A binder at this site on a eukaryotic BolA-like protein faced two kinds of chemistry. Helices displayed aromatic and aliphatic side chains among polar and charged ones, while adjoining loops exposed their backbone. Covering such a surface meant burying nonpolar groups and also compensating polar groups for the water they lost.

The target sequence: MSTDASAPEEDTVMSTIEKKITSELKPVKLEVIPAYGDPNGSHVTINVVSQAFEGKRAVQRQQMVYKVIWEEMQGAIHAVDQMKCQTPAEAGM

The starting antibody Fv: VH: EVQLVESGGGLVQPGGSLRLSCAASGYSLLFHILHWVRQAPGKGLEWIGGIFPLIDKTIFSPKFKGRFTISADTSKNTAYLQMNSLRAEDTAVYYCARAEFYGALSYWGQGTLVTVSS VL: DIQMTQSPSSLSASVGDRVTITCRASSSKVSYAIHWYQQKPGKAPKLLIYSANTLYSGVPSRFSGSRSGTDFTLTISSLQPEDFATYYCQQYNLKSHLYTFGQGTKVEIK

Predicted structure:
């Protein structure tokens, strides 16, 4: 695979997602964890702790995160296997 | 297993409107991008657009923007293609398809035929 | 956006032949992905190869894909009776998020 344009894409995607979520939601804690064993696509788990979620219901919080990463969802991310969105108070912080 | 089933095709007069449905099963439409692709008789494949239902975001081929709209009803796990101001050149089989990694379309319905004729 | 020029438009081949189909992308200056599909008459397309060279699950290993610059190739190493179909390449533009299909290549029995 002459892969130089493609091969680092998954790592670049993860750091891009981390930077975009950090900038837009200013989390106190953020984890973007790639799933292993999926040869057909990129699966991730996303855990976000941000005060921006205060007063938001669970679906609204997910919508906030997906809107931030909408560009990556169109191609580089096949699925978010799990997304946990908490306020600092809910996370015991 | 993932299945997509289109419906709502038929005969329509030029200038008319038609709404196609794409019923998904085996997965939740809410969290995946669903696309519409058409194929005129004897012709190649042509991408129309797609929707991410969770955030109600759509993207369209520039050719179709304005006449066609894409929507979803997540309580029914169904996406829709609303087609307005139909012309003879819109005669085609219309497919829905689910995108995978980098826009690979891995799951397709069997299509629904739209015929625009007087 | 990126146009895909697929060649040949049709070809005739015999069972056992090595078949090669080419798509050329109109630009090398933007990031895009290339996918290949098989379509039989009256049926929906079926994904064969994604990201130029990755075989989709359940697709026979006689199918392969490759890239050289802006030229993308689908190869069938030993054509089988069930491989007579029309093949499409498709690009996905990572910046514009637009999709374009090639015009198709019909593979017919000789």
């Amino acid at each position: 695979m002459s892969t130089d344009a493609s091969a680092p894409e998954e790592d670049t995607v993860m750091s891009t997602i981390e930077k975009k979520i950090t900038s837009e939601l200013k989390p106190v804690k953020l984890e973007v964890i790639p799933a292993y064993g999926d040869p057909n696509g990129s699966h991730v788990t996303i855990n976000v702790v941000s005060q921006a979620f205060e007063g938001k219901r669970a679906v609204q919080r997910q919508q906030m995160v997906y809107k931030v990463i909408w560009e990556e969802m169109q191609g580089a991310i096949h699925a978010v296997d799990q997304m946990k969105c908490q306020t600092p108070a809910e996370a015991g912080m | 297993e993932v299945q997509l089933v289109e419906s709502g095709g038929g005969l329509v007069q030029p200038g008319g409107s038609l709404r196609l449905s794409c019923a998904a099963s085996g997965y939740s439409l809410l969290f995946h991008i669903l696309h519409w692709v058409r194929q005129a008789p004897g012709k190649g494949l042509e991408w129309i657009g797609g929707i991410f239902p969770l955030i109600d975001k759509t993207i369209f081929s520039p050719k179709f923007k304005g006449r066609f709209t894409i929507s979803a009803d997540t309580s029914k796990n169904t996406a829709y293609l609303q087609m307005n101001s139909l012309r003879a050149e819109d005669t085609a089989v219309y497919y829905c398809a689910r995108a995978e990694f980098y826009g690979a379309l891995s799951y397709w319905g069997q299509g629904t035929l739209v015929t625009v004729s007087s | 956006d990126i146009q895909m020029t697929q060649s040949p438009s049709s070809l005739s081949a015999s069972v056992g032949d090595r078949v090669t189909i080419t798509c050329r992308a109109s630009s090398s200056k933007v990031s895009y992905a290339i996918h290949w599909y098989q379509q039989k008459p009256g049926k929906a397309p079926k994904l064969l190869i994604y990201s130029a060279n990755t075989l989709y699950s359940g697709v026979p290993s006689r199918f392969s894909g490759s890239r050289s610059g802006t030229d993308f190739t689908l190869t069938i190493s030993s054509l089988q009776p069930e491989d007579f179909a029309t093949y499409y390449c498709q690009q996905y533009n990572l910046k514009s998020h637009l999709y374009t299909f090639g015009q198709g290549t019909k593979v017919e029995i000789k």

All structures and changes in binding were computed, not measured. Binder residues carry HC (heavy chain) or LC (light chain), and unprefixed residues belong to the target. Numbering runs sequentially along each chain, not by an antibody scheme. Each mutant was compared with the parent, the best design up to that point.

The HC His32Gln, HC Gly103Gln and LC His97Leu mutant's predicted grip was far looser than the parent's. LC His97 had rested against Glu71 and Gln74, whereas HC His32 only grazed His78 and HC Gly103 only grazed Gln74. Leucine may have suited those polar neighbours poorly, but the mutant could not be placed reliably, and no single swap could be blamed.

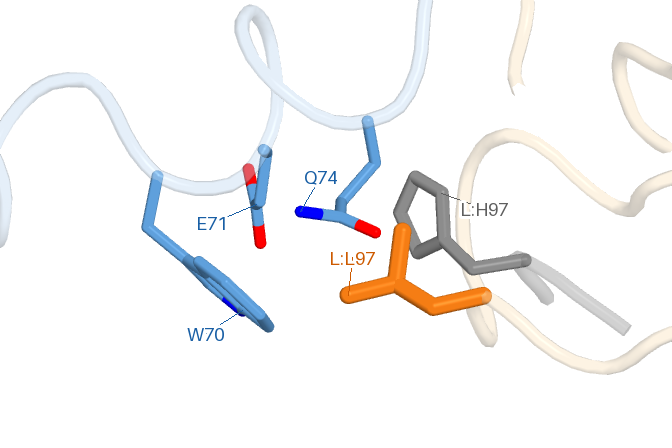
LC His97Leu beside Trp70, Glu71 and Gln74, with the old side chain gray, the new one orange and target residues blue. These views use one predicted model apiece and draw its polar contacts as dashes; only those that persist from model to model count as bonds in the text.

HC Tyr102Asn with LC Tyr92Leu weakened predicted affinity. HC Tyr102 had lain against Gly75 and Ala76, its backbone hydrogen-bonded to that of Gly75; asparagine merely brushed this loop. LC Leu92 still touched Gly75 but lacked tyrosine's bond to the Gln74 backbone. The binder shifted, separating HC Phe31 from Tyr66. Either swap could have been responsible.

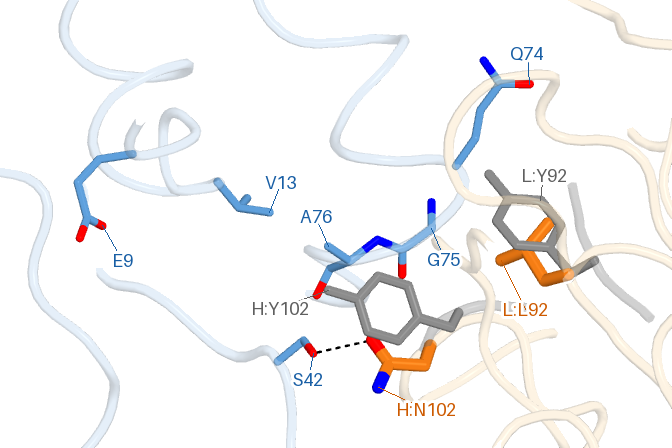
HC Tyr102Asn and LC Tyr92Leu with Ser42, Gln74, Gly75 and Ala76.

HC Phe31Leu: a far worse binder in the prediction. The phenyl ring had packed against Tyr66, and with leucine no dependable complex emerged. Since leucine is also hydrophobic, the ring's size or flat face probably mattered.

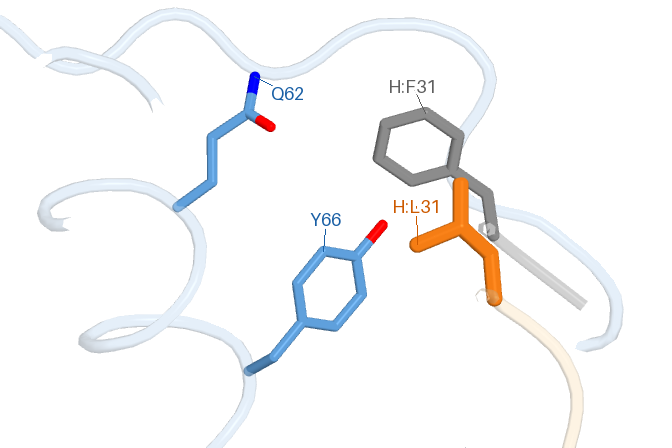
HC Phe31Leu near Gln62 and Tyr66.

The HC Leu54Asp mutant's computed grip was much looser than before. Leucine had covered Gln63 and Tyr66 while its backbone hydrogen-bonded to Gln63. The mutant's placement was uncertain, but a likely cost was stripping water from a carboxylate where a hydrocarbon had fitted.

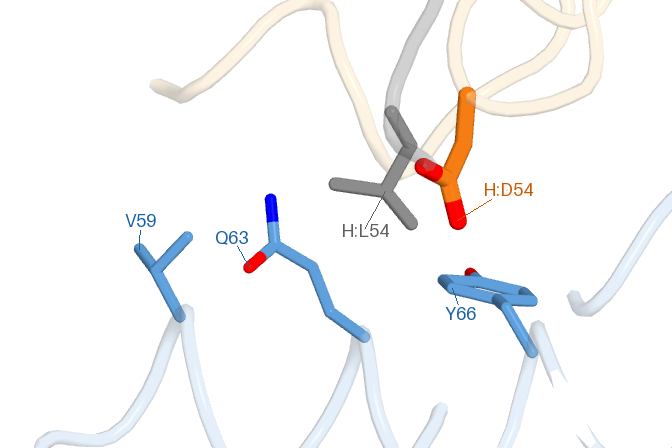
HC Leu54Asp with Val59, Gln63 and Tyr66.

HC Tyr102His lowered the expected affinity. The backbone bond to Gly75 survived, and the shifted binder added another from HC Gly103, but packing against Gly75 and Ala76 disappeared. Backbone bonds apparently could not make up for the coverage of the larger ring.

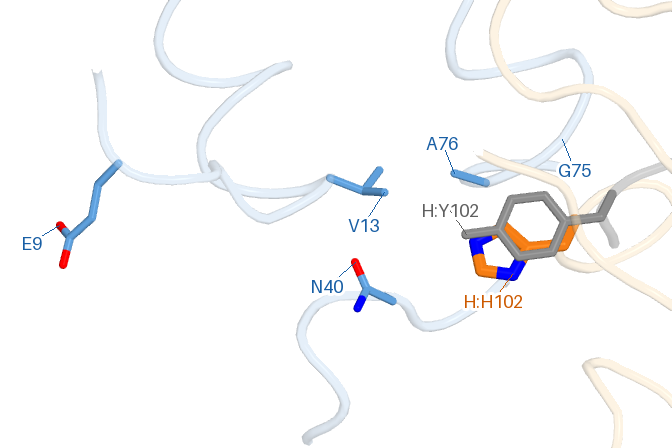
HC Tyr102His near Asn40, Gly75 and Ala76.

HC Phe31Ser: a much poorer predicted binder. A small polar side chain replaced the ring against Tyr66, and the binding geometry became uncertain. Together with the leucine result, this suggested that Tyr66 favored an aromatic partner here.

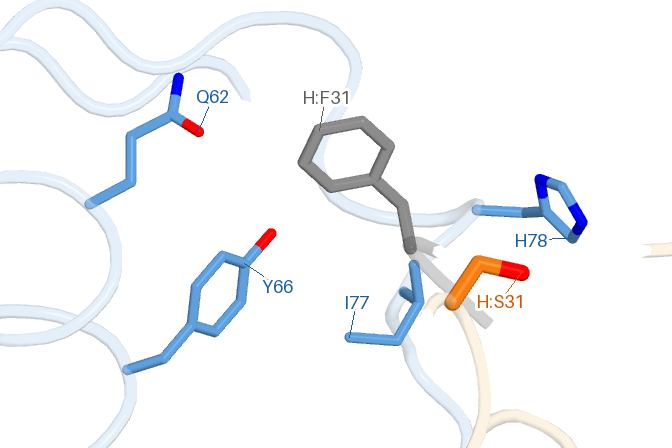
HC Phe31Ser with Gln62, Tyr66, Ile77 and His78.

With HC Glu100Thr and LC Tyr92Asn, the modelled grip was looser. HC Glu100 had packed against His78, which threonine hardly reached. In the repositioned complex, LC Asn92 met His78 and lacked the old bond to the Gln74 backbone. New contacts, HC Ile59 with Gln74 and HC Phe101 with His43, seemingly did not offset these losses and that of HC Phe31 with Tyr66.

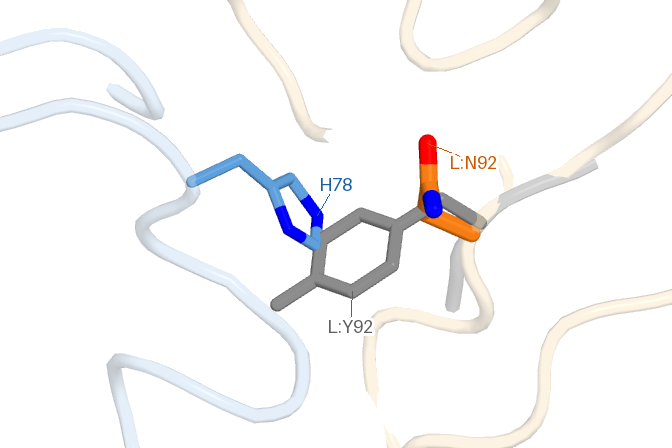
LC Tyr92Asn near His78, with the old binder laid onto the new pose.

HC Tyr102Ile reduced computed affinity. Isoleucine kept the backbone bond to Gly75 and the contact with Ala76, but no longer packed against Gly75 as the binder moved. Like histidine, it seemed to cover this loop less well than tyrosine. The starting design was still the parent.

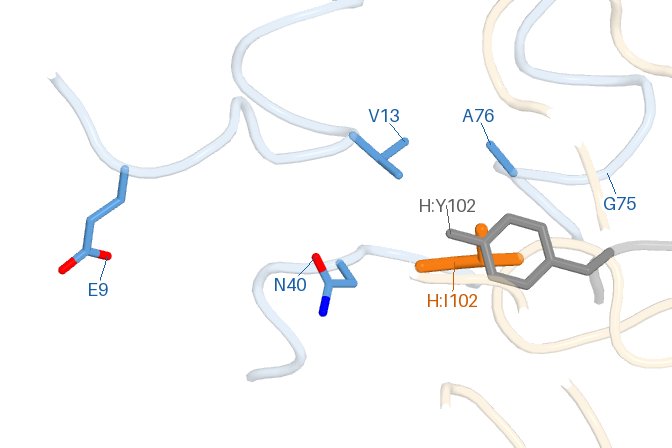
HC Tyr102Ile near Asn40, Gly75 and Ala76.

HC Ile33Phe, HC Phe101Ile and LC Tyr32Asn: a better binder by prediction, and the new parent. HC Phe33 kept isoleucine's partners, Trp70 and Gln74, perhaps offering them a broader face. HC Ile101 retained Ala76 and traded Gly41 and Ser42 for His78. LC position 32 had no lasting contact before or after. The binder resettled, giving HC Tyr102 a second backbone bond, to Gln74. LC Tyr92 now bonded to Gln74 itself in place of its backbone, and LC His97 moved its packing from Gln74 to Trp70. The credit could not be divided among the three swaps.

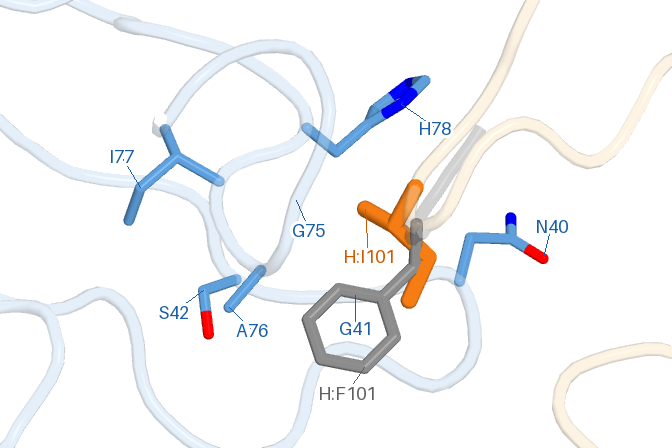
HC Phe101Ile with Gly41, Ser42, Ala76 and His78.

The HC Phe33Pro, HC Tyr102Phe and LC Tyr50Arg mutant's predicted hold was far looser. Proline removed the ring against Trp70 and Gln74, and phenylalanine removed a hydroxyl from the residue covering Gly75 and Ala76. Arginine added charge where this parent had no stable contact. Proline might also have distorted its loop, but without a trustworthy complex the cause stayed open.

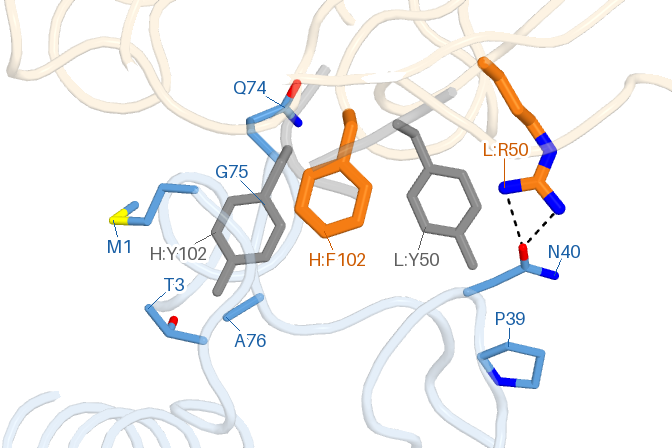
HC Tyr102Phe and LC Tyr50Arg with Pro39, Asn40, Gln74, Gly75 and Ala76.

HC Ile55Asp with LC His97Asn sharply weakened predicted affinity. HC Ile55 had nestled among Gln63, Tyr66, Lys67 and Trp70, while LC His97 had touched Trp70 and hydrogen-bonded to Glu71. No reliable arrangement was found for the mutant. Burying aspartate was plausibly costly even beside Lys67, though losing the histidine could also have contributed.

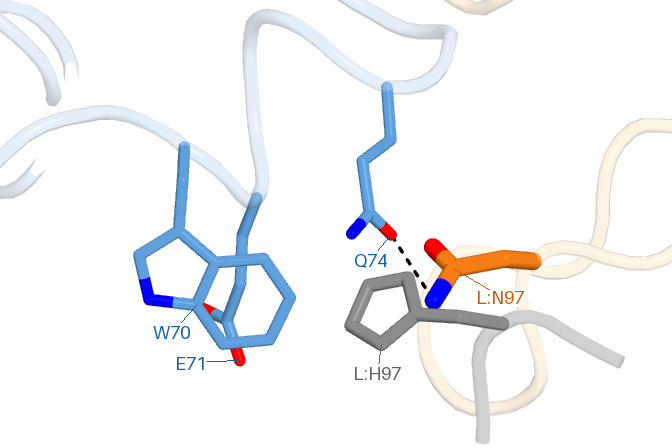
LC His97Asn beside Trp70, Glu71 and Gln74.

LC Val30Pro and LC Tyr92Lys: a far worse binder as modelled. Lysine still packed against Gln74, now bonding to its backbone, and LC position 30 had no persistent contact in either form. However, the binder shifted. HC Tyr102 lost its bond to Gln74, and LC His97 lost its Trp70 packing and Glu71 bond. Either a stiffened loop or the added charge may have disturbed these contacts.

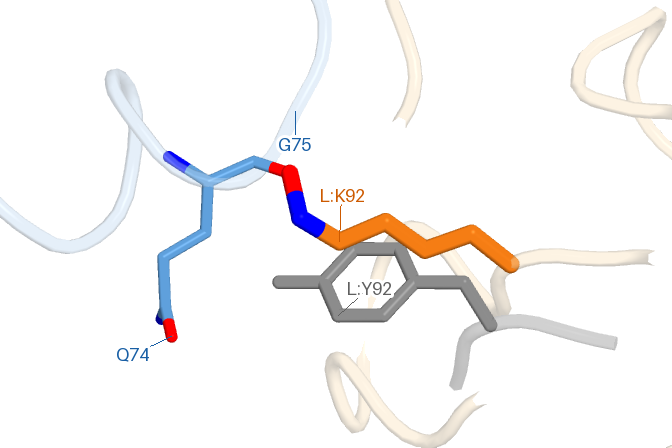
LC Tyr92Lys near Gln74 and Gly75.

The HC Leu54Phe mutant's predicted grip was tighter, and it became the parent. Phenylalanine preserved the packing against Gln63 and Tyr66 and the backbone bond to Gln63, and also reached Val59 and Gln62. This wider coverage of the helix presumably outweighed a lost hydrogen bond between HC Glu100 and His78. Set beside the aspartate result, this single swap pointed to a preference for a large nonpolar side chain.

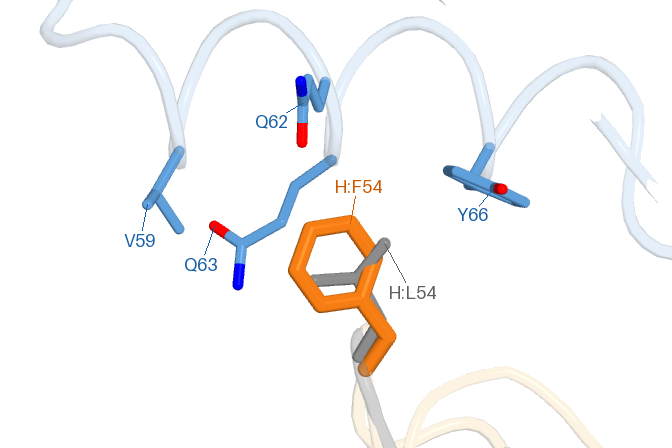
HC Leu54Phe with Val59, Gln62, Gln63 and Tyr66.

HC Leu29Phe with LC Tyr92Leu improved computed affinity, and both swaps were carried forward. Neither residue at HC position 29 engaged the target consistently. LC Leu92 gave up tyrosine's hydrogen bond and only skimmed Gln74, while LC His97 gained a bond to that glutamine. These contacts did not clearly explain the gain. LC Tyr92Leu had earlier accompanied a decline, with another parent and another partner swap, so its own effect remained unknown.

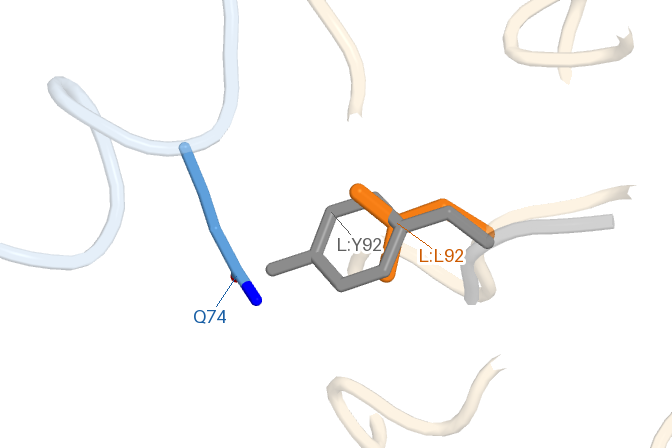
LC Tyr92Leu beside Gln74.

HC Phe33Val, HC Ile101Tyr and LC Lys29Val: a much worse predicted binder. HC Val33 kept Gln74 but lost Trp70. HC Tyr101 exchanged Ala76 for Gly41 and bonded to the Asn40 backbone, while LC position 29 remained without a regular partner. LC His97 also lost Trp70, and both it and HC Tyr102 lost bonds to Gln74. Those losses probably outweighed the gains, which included HC Phe52 packing against Trp70.

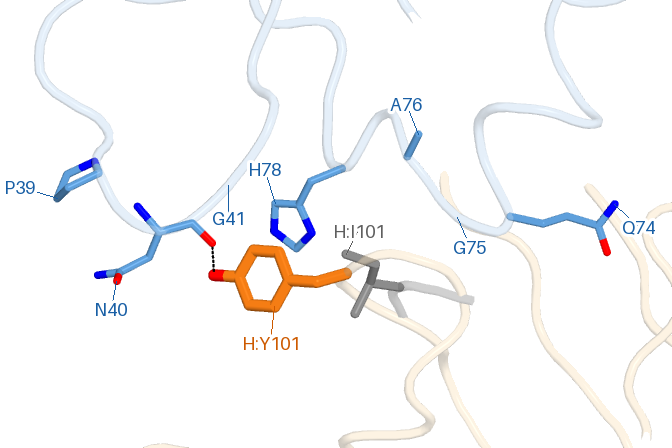
HC Ile101Tyr with Asn40, Gly41, Ala76 and His78.

The best design overall therefore carried HC Leu29Phe, HC Ile33Phe, HC Leu54Phe, HC Phe101Ile, LC Tyr32Asn and LC Tyr92Leu. It was predicted to bind far better than the start, with a confidently modelled interface.

Its sequence: VH: EVQLVESGGGLVQPGGSLRLSCAASGYSFLFHFLHWVRQAPGKGLEWIGGIFPFIDKTIFSPKFKGRFTISADTSKNTAYLQMNSLRAEDTAVYYCARAEIYGALSYWGQGTLVTVSS VL: DIQMTQSPSSLSASVGDRVTITCRASSSKVSNAIHWYQQKPGKAPKLLIYSANTLYSGVPSRFSGSRSGTDFTLTISSLQPEDFATYYCQQLNLKSHLYTFGQGTKVEIK

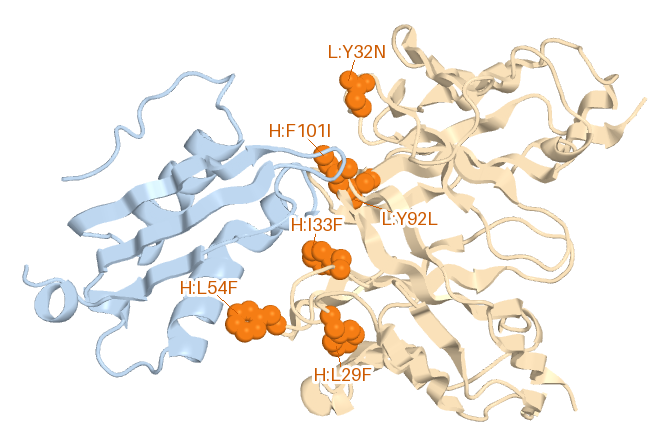
The final complex, with the target pale blue, the binder pale orange and side chains that differ from the start as orange spheres.

On the helices, the predictions favored broad nonpolar side chains. The clearest cases were phenylalanine at HC position 31, against Tyr66, and at HC position 54, spanning Val59 to Tyr66. HC Phe33, HC Phe52 and HC Ile55 extended this cover across Trp70, Met73 and Gln74, with HC Lys57 and HC Ile59 also against Trp70, although none of these was tested alone.

Toward the loops, they favored backbone pairing supported by packing. HC Tyr102 bonded to Gln74 and Gly75 and outperformed histidine and isoleucine. HC Gly103 also bonded to Gln74, and HC Ile101 lay against Asn40 and Ala76. The light chain supplied rings able to hydrogen-bond: LC His97 to Glu71 and Gln74, and LC Tyr50 to the Pro39 backbone.

The predictions argued against aspartate in the nonpolar patch and against giving up HC Phe31 or HC Tyr102 for smaller residues. Less directly, because those swaps came in groups, they also disfavored shrinking HC Phe33 or replacing LC His97.